# Designing an antibody Fv against a Chloroflexota DUF1805 domain-containing protein

Target: MKCLLITGLVTLLAPTLSACNTGAPPVASGETSVTGAAEGKFIHQGVKLTNKDADGYVIPIGKANIVCVITDTGMAGCGAFDVLALDSFTYPAVKIKSSTGNTIATIDDLLAGTVKEVNKEAAKFGIKVGMTGREALDLL

Starting antibody, numbered sequentially along each chain: VH: QVQLQESGPGLVKPSETLSLTCAVSGHSISSGNWLGWIRQPPGRGLEWIGSILPIGRAYTNPSLKSRATISVDTSKNQFSLKLNSVTAADTAVYYCARSGEGYNGFAYWGQGTLVTVSS VL: DIQLTQSPSFLSASVGDRVTIICRASQGIGDFLAWYQQKPGKAPKLLIYAADNLESGVPSRFSGSGSGTEFTLTISSLQPEDFATYYCQQTYSAELTFGQGTKVEIK

Computed backbone of the complex, before any changes:
Amino acid sequence: MKCLLITGLVTLLAPTLSACNTGAPPVASGETSVTGAAEGKFIHQGVKLTNKDADGYVIPIGKANIVCVITDTGMAGCGAFDVLALDSFTYPAVKIKSSTGNTIATIDDLLAGTVKEVNKEAAKFGIKVGMTGREALDLL
Amino acid sequence: QVQLQESGPGLVKPSETLSLTCAVSGHSISSGNWLGWIRQPPGRGLEWIGSILPIGRAYTNPSLKSRATISVDTSKNQFSLKLNSVTAADTAVYYCARSGEGYNGFAYWGQGTLVTVSS
Amino acid sequence: DIQLTQSPSFLSASVGDRVTIICRASQGIGDFLAWYQQKPGKAPKLLIYAADNLESGVPSRFSGSGSGTEFTLTISSLQPEDFATYYCQQTYSAELTFGQGTKVEIK
């Protein structure tokens, strides 16, 4: 997150206040967003891949999060996604499980996780079970 | 027309490193196609050694216990296999292969090269 | 580790016969299975990809079927040039595996 202190030559206040994150540390700093610095808020953020940018999303659904990353071509999603059904839309999609055995809760968890399911459209890009989420998204 | 050709020594001494190169012509290997090494001991079946995507990492057969290293040189349109600490059990015909367009499956194969591991 | 088991390991048939080869996977692999033909002294040749898609240039007497854990390669009318060994391969996992092969001899 970038603060716009570029034009402010105001030296009077430089509190380091911004903290906006999905795993907020105990030392929360409310930043400009939102209704709560706690986990469980909707997130849309850019994701840097090897040769492209993508869109990452976190949607809280009570005790869990729906997490996905979307490129111009296709997506990787957490275990809540029915990626086989997305073949009917000719949409490449892969399902990611946590590599640590925990649930996927954040975009970083998704990127580091392991591909466990690949639909037919995603397989056309060479994506296979056992790749990381980042590796699969780099092919999409 | 995509063509693959293996090259390297046909005879390797035990405990040394087997080193093979596959030259690819007719298509750039910077694309998203899998590049693979497969071997076949005389009179036996096919064994996958490993595969690589140029924009990814190599995956190798766990039974080779990290003895296999696969690399890509996109500027030469070549990919390579190194197999360390060879024994007579590594005597085989070695094939390089490339996946087809838009699907998983090795559509293009080299003719194979016999590598014999002997004193 | 995904194991593929072919049945039978060996068969003998006459020209014109319908030949069926089965490949069974140790876990579900969707339709991510390929079939190859290999003649003595030659490299394998891709016949079928994604369980039931015929590779370009392969005669239409070859067909594939199945999904999940059981797959079939069928030759509808065996020809003399079909004497070969046939292999299945799963393309589901980044750690690929081949079946042990099925040798087809012409009587």

All structures and binding effects here are model predictions, not experimental findings.

## The heavy-chain loops

The first mutant changed heavy-chain glycine 32 to valine, isoleucine 55 to lysine, tyrosine 59 to asparagine and glycine 102 to tryptophan. Tyr59 had hydrogen-bonded to target Glu135, while the others only grazed the target. This binder was predicted to fall far short of the starting design. No reliable pose emerged, so the cause could not be traced.

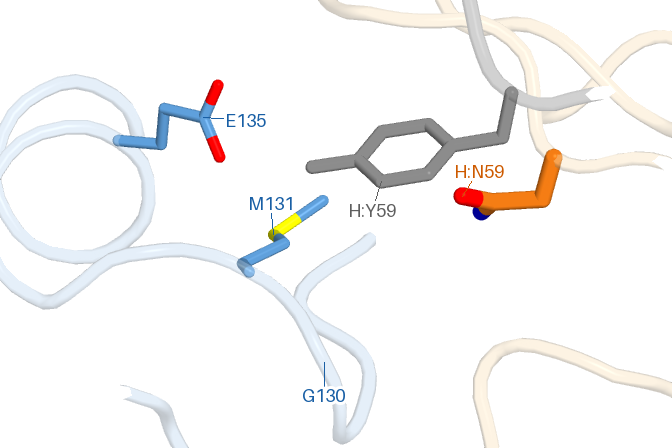
Heavy-chain tyrosine 59 to asparagine, with the old side chain gray, the new one orange, and target Gly130, Met131 and Glu135 blue. In every panel, a dashed line is a polar contact in that particular model; the description keeps to bonds found in a majority of the models.

The next mutant changed heavy-chain glycine 102 to proline, at a CDR-H3 position that brushed target Lys124. In the model, it engaged the target about as strongly as the starting design and was not kept. Pro102 packed against target Lys124 and Phe125, and heavy-chain Tyr103 also settled against Lys124. Extra contact with this helix apparently was not enough by itself.

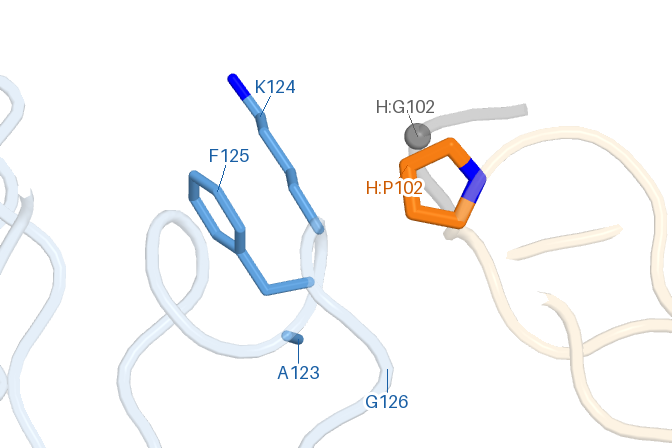
Heavy-chain glycine 102 to proline, beside target Ala123 through Gly126.

Another changed heavy-chain leucine 53 to aspartate, where the leucine had rested against target Leu139. We would expect weaker binding than the starting design's. Asp53 hardly reached target Met131, and although neighboring residues gained contacts, heavy-chain Arg57 lost its salt bridge to target Glu135. A carboxylate probably suited this hydrophobic patch poorly.

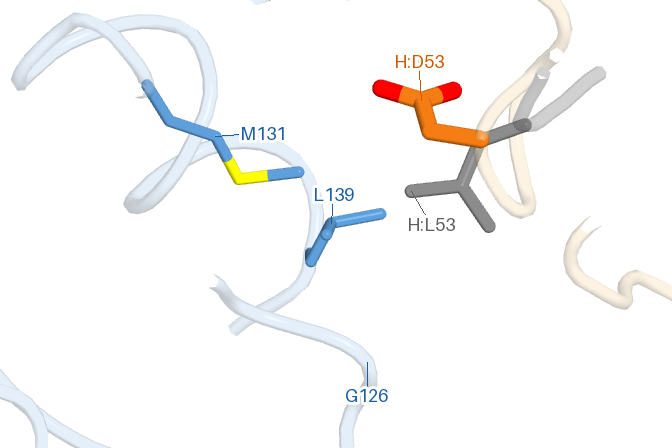
Heavy-chain leucine 53 to aspartate, near target Gly126, Met131 and Leu139.

## The light chain and target Val118 to Gly130

A light-chain mutant changed aspartate 31 to threonine, threonine 91 to glycine, tyrosine 92 to alanine and serine 93 to threonine. Asp31 had formed a salt bridge with target Lys120. Thr91 and Tyr92 had made backbone hydrogen bonds to target Lys128 and Val129 respectively, with Tyr92 also packing on Val129 and Ser93 lying close by. This binder was predicted to underperform the starting design badly. The hydrogen bonds survived and Thr93 met Val129, but the salt bridge and the tyrosine's packing vanished, as did light-chain Leu96's contact with Lys128. Backbone pairing may need side-chain support here.

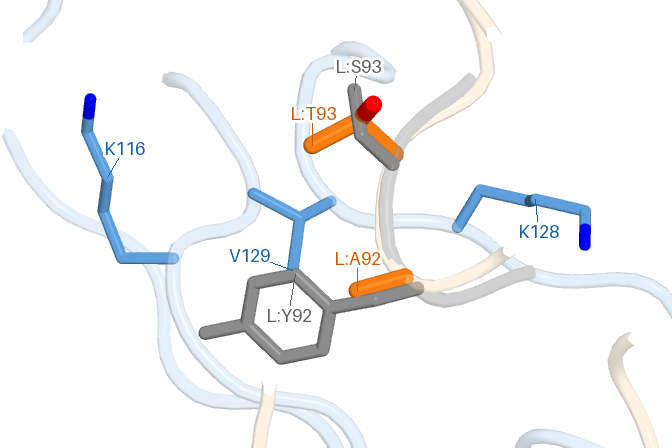
Light-chain tyrosine 92 to alanine and serine 93 to threonine, near target Lys116, Lys128 and Val129.

Next came heavy-chain glycine 32 to serine, leucine 53 to phenylalanine and isoleucine 55 to proline, with light-chain phenylalanine 32 to tyrosine. Leu53 had packed on target Leu139 and Phe32 on target Ala123, while the others made glancing contacts. Modelled binding was weaker than the starting design's. Phe53 additionally reached target Phe125 and Gly126, and Tyr32 hydrogen-bonded to the target Val118 backbone, while Ser32 and Pro55 made no lasting contact. These contacts did not explain the decline.

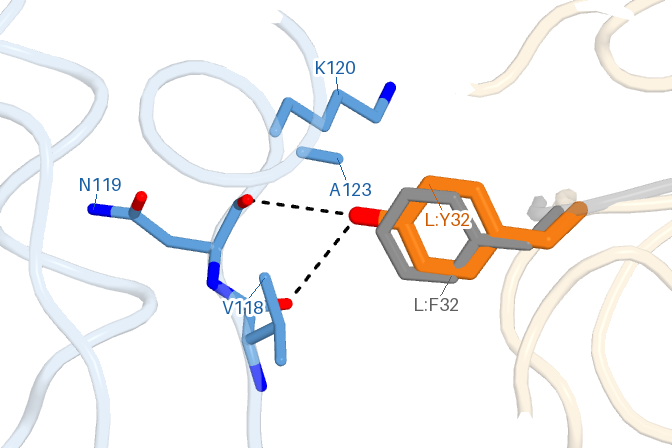
Light-chain phenylalanine 32 to tyrosine, beside target Val118, Asn119, Lys120 and Ala123.

The following mutant changed light-chain alanine 94 to valine. The alanine had packed on target Lys128 and paired its backbone with target Val129. We would expect stronger binding than the starting design's, and this became the best design so far. Val94 kept the backbone bond and packed on target Gly130, although light-chain Thr91 lost its bond to Lys128. Glycine has no side chain, so it plausibly left room for valine to lie against the loop.

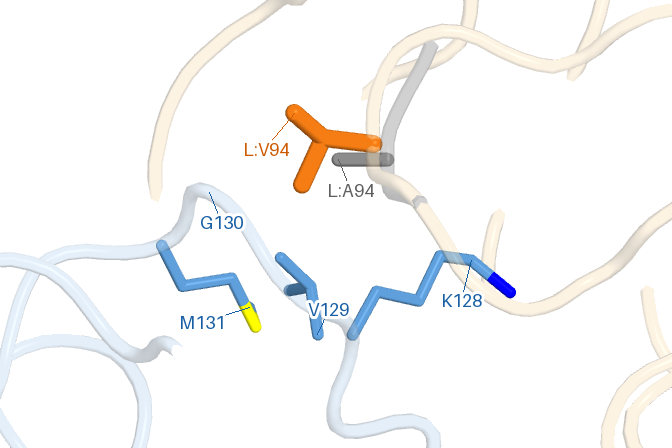
Light-chain alanine 94 to valine, against target Lys128 through Met131.

With Val94 carried forward, a mutant combined heavy-chain serine 30 to glutamate, glutamate 101 to leucine and glycine 105 to phenylalanine with light-chain valine 94 to leucine. Only Val94 had consistently touched the target. This binder was predicted to do far worse than the best design so far. It had no dependable pose; added bulk may have distorted CDR-H3 or crowded the target loop.

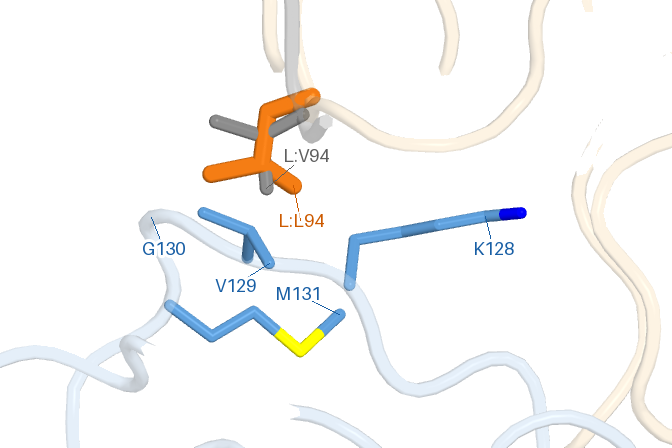
Light-chain valine 94 to leucine, with target Lys128 through Met131.

Another paired heavy-chain isoleucine 55 to arginine with light-chain aspartate 31 to serine, tyrosine 92 to leucine and serine 93 to threonine. Ile55 by now rested on target Thr50, Asp31 paired with target Lys120, and Tyr92 lay on target Val129, which Ser93 skimmed. Computed binding roughly matched the best design so far, which stayed unchanged. Arg55 only brushed target Asn51 and the Lys120 salt bridge disappeared, but Leu92 kept the backbone bond, and both it and Thr93 packed on Val129. This suggested that neither that salt bridge nor an aromatic ring at 92 was essential.

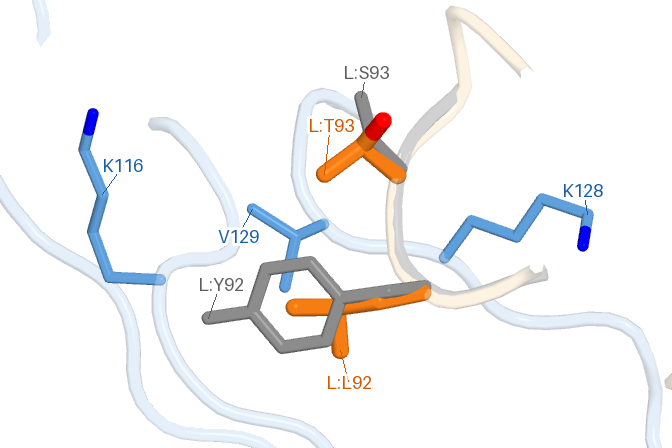
Light-chain tyrosine 92 to leucine and serine 93 to threonine, near target Lys116, Lys128 and Val129.

## CDR-H3 and its neighbors

The next replacements were heavy-chain isoleucine 55 to leucine and tyrosine 103 to leucine, with light-chain serine 93 to phenylalanine and leucine 96 to arginine. Ile55 had touched target Thr50 and Leu96 target Lys128; Tyr103 and Ser93 made only faint contacts. We would expect much weaker binding than from the best design so far. Leu103 packed on target Ala123 and Lys124, and Phe93 on target Val129, but Arg96 put a positive charge beside Lys128. Heavy-chain Asn104 also lost its hydrogen bond to the Ala123 backbone. Repulsion and the missing bond may both have contributed.

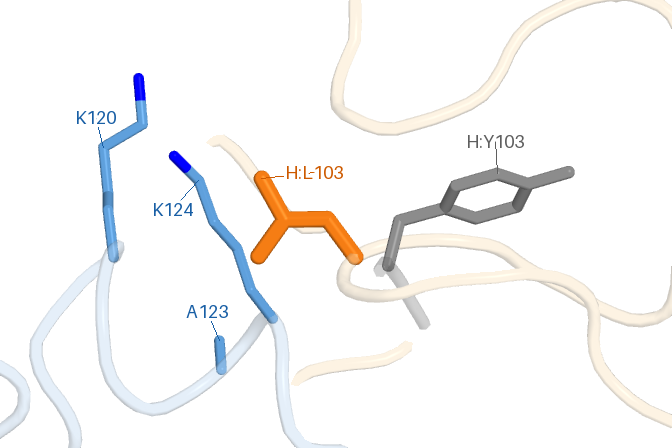
Heavy-chain tyrosine 103 to leucine, near target Lys120, Ala123 and Lys124.

Another mutant changed heavy-chain glycine 32 to isoleucine, glycine 102 to leucine and asparagine 104 to glycine, plus light-chain leucine 96 to phenylalanine. The glycines had grazed the target, Leu96 had met target Lys128, and Asn104 had bonded to target Ala123 while packing on Gly126 and Lys128. This binder was predicted to trail the best design so far by a wide margin. Ile32 packed on target Phe125 and Phe96 on Lys128, but neither Leu102 nor Gly104 held any contact. Losing the asparagine plausibly unmoored CDR-H3.

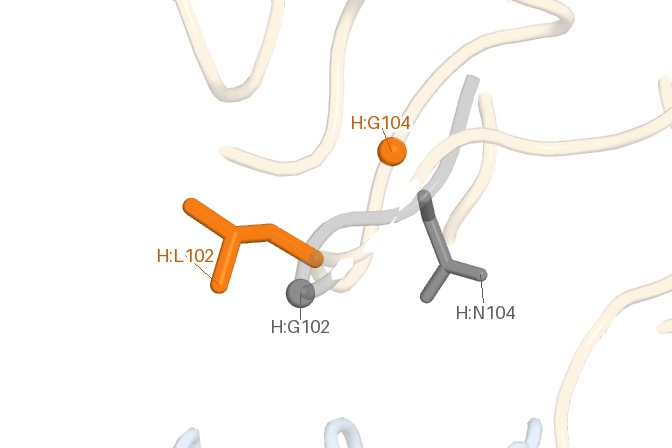
Heavy-chain asparagine 104 to glycine and glycine 102 to leucine, with the old binder laid onto the new pose and no target residue close enough to draw.

A heavy-chain mutant changed leucine 53 to serine, tyrosine 59 to lysine, glycine 102 to serine and asparagine 104 to valine. The old residues had contacted target Leu139, Glu135, Lys124 (faintly) and Ala123, respectively. Modelled binding was far weaker than for the best design so far. Lys59 formed a salt bridge with Glu135, but both serines made only marginal contact and Val104, whose side chain cannot hydrogen-bond, made none consistently. The new ion pair apparently could not offset the losses at 53 and 104.

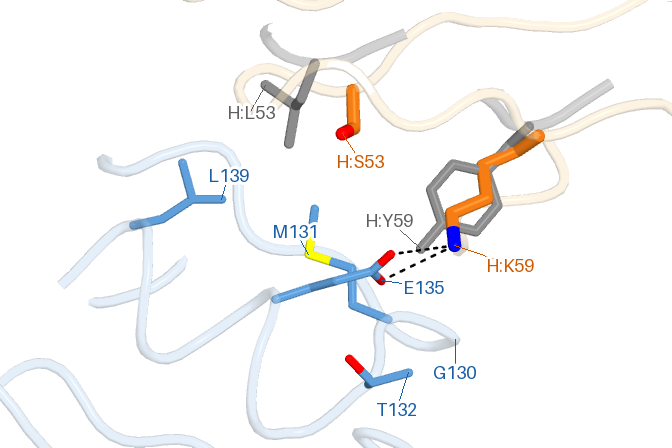
Heavy-chain tyrosine 59 to lysine and leucine 53 to serine, near target Gly130, Met131, Thr132, Glu135 and Leu139.

Next came heavy-chain glycine 102 to glutamine and tyrosine 103 to histidine, with light-chain glycine 30 to asparagine and aspartate 31 to glutamate. Gly102 and Tyr103 had skimmed target Lys124, Gly30 had no regular partner, and Asp31 had paired with target Lys120. We would expect stronger binding than from the best design so far, and all four replacements were carried forward. Gln102 packed on Lys124, His103 brushed it, Asn30 grazed target Leu84 and Val118, and Glu31 lay against Lys120 without a salt bridge. Long polar side chains may suit these exposed lysines, though no single replacement could be credited.

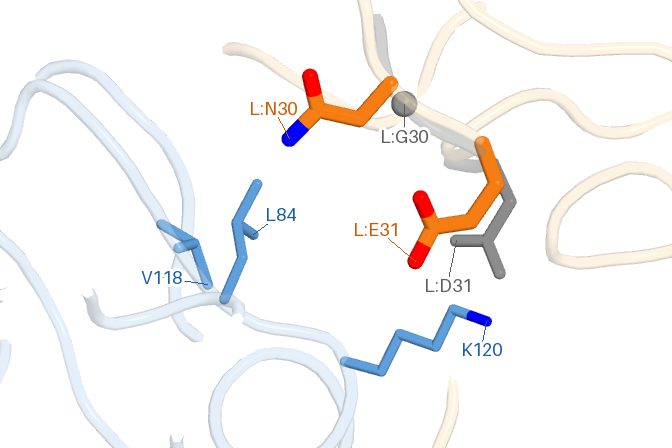
Light-chain aspartate 31 to glutamate and glycine 30 to asparagine, near target Leu84, Val118 and Lys120.

## CDR-L3 and CDR-H1

The following mutant changed heavy-chain histidine 103 to tyrosine, with light-chain asparagine 30 to leucine, threonine 91 to aspartate and valine 94 to alanine. Val94 had held target Val129 and Gly130, while the others touched the target lightly. This binder was predicted to fall far below the best design so far. Asp91 formed a salt bridge with target Lys128, Tyr103 spread along target Lys124 to Gly126, and Leu30 met target Leu84. However, the Gly130 packing and heavy-chain Asn104's bond to target Ala123 disappeared, losses that may have outweighed the gains.

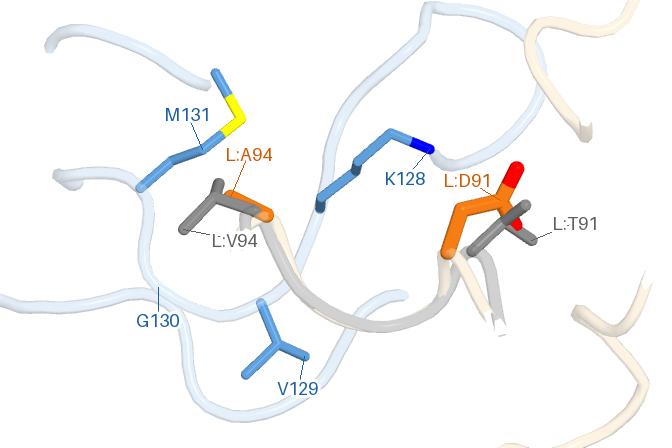
Light-chain valine 94 to alanine and threonine 91 to aspartate, beside target Lys128 through Met131.

Another combined heavy-chain serine 31 to methionine with light-chain phenylalanine 32 to leucine, tyrosine 92 to tryptophan and valine 94 to serine. Ser31 had no regular partner, Phe32 had packed on target Ala123, and Tyr92 and Val94 had paired with the target Val129 backbone. Computed binding was much weaker than for the best design so far. The pose shifted and none of the new residues kept a contact, probably because several light-chain supports changed at once.

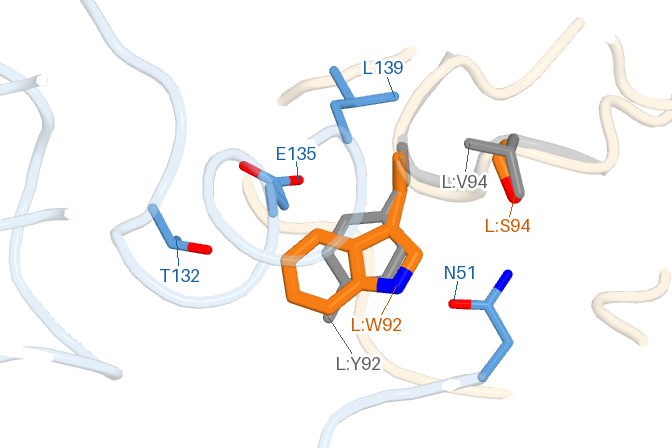
Light-chain tyrosine 92 to tryptophan and valine 94 to serine, with the old binder laid onto the new pose near target Asn51, Thr132, Glu135 and Leu139.

A further mutant changed heavy-chain glycine 32 to arginine, where the glycine had grazed target Phe125. We would expect binding on par with the best design so far, and it was not kept. Arg32 packed on Phe125 and hydrogen-bonded to the target Leu139 backbone, but sat near positively charged target Lys52, while heavy-chain Trp34 lost its packing on target Gly126. Gains and penalties may have cancelled.

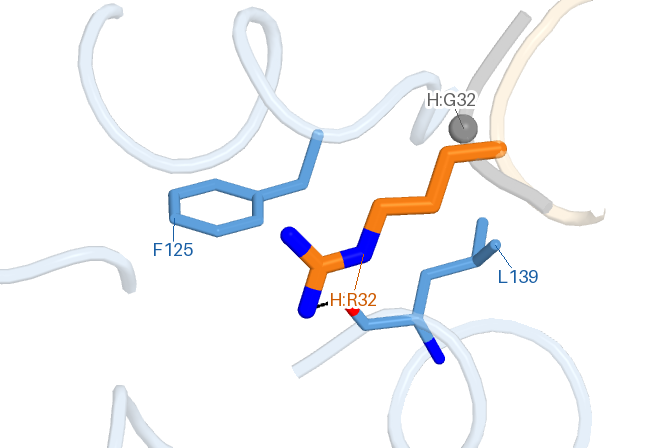
Heavy-chain glycine 32 to arginine, beside target Phe125 and Leu139.

## What the target wants

The best design overall carried heavy-chain Gln102 and His103 and light-chain Asn30, Glu31 and Val94. It had a confidently modelled interface and was predicted to bind far better than the starting antibody.

Final sequence: VH: QVQLQESGPGLVKPSETLSLTCAVSGHSISSGNWLGWIRQPPGRGLEWIGSILPIGRAYTNPSLKSRATISVDTSKNQFSLKLNSVTAADTAVYYCARSGEQHNGFAYWGQGTLVTVSS VL: DIQLTQSPSFLSASVGDRVTIICRASQGINEFLAWYQQKPGKAPKLLIYAADNLESGVPSRFSGSGSGTEFTLTISSLQPEDFATYYCQQTYSVELTFGQGTKVEIK

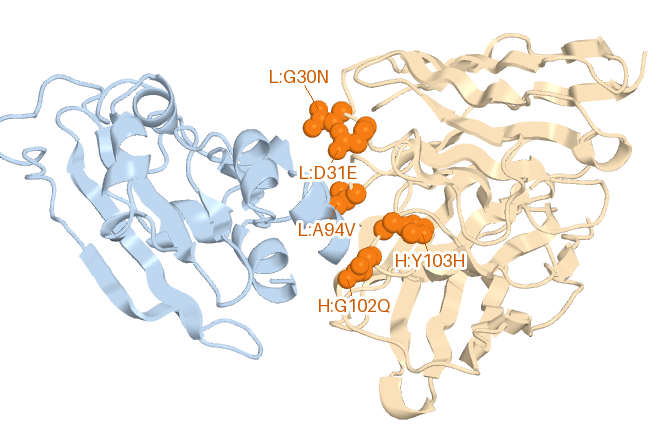
The final complex, with the target pale blue, the binder pale orange and side chains differing from the start as orange spheres.

The predictions favored a binder that gripped the target from Ala123 to Met131, largely through its backbone. On the heavy chain, that meant the amide of Asn104 bonding to target Ala123, and the ring of Trp34, never replaced, bonding to target Gly126 and covering Lys128 and Met131. On the light chain, it meant backbone pairing from 92 and 94 to target Val129, with tyrosine or leucine at 92, valine at 94, uncharged Leu96 against target Lys128 and Phe32 against target Ala123.

Around this core, the predictions favored hydrophobic heavy-chain Leu53 on target Leu139, heavy-chain Arg57 and Tyr59 as partners for target Glu135, and the polar set that placed heavy-chain Gln102 and light-chain Glu31 against target Lys124 and Lys120.

They disfavored aspartate at heavy-chain 53 and, on evidence from combined replacements only, removing heavy-chain Asn104, placing positive charge beside target Lys128 and stripping down the CDR-L3 side chains. New salt bridges or extra contacts did not by themselves ensure better predicted binding.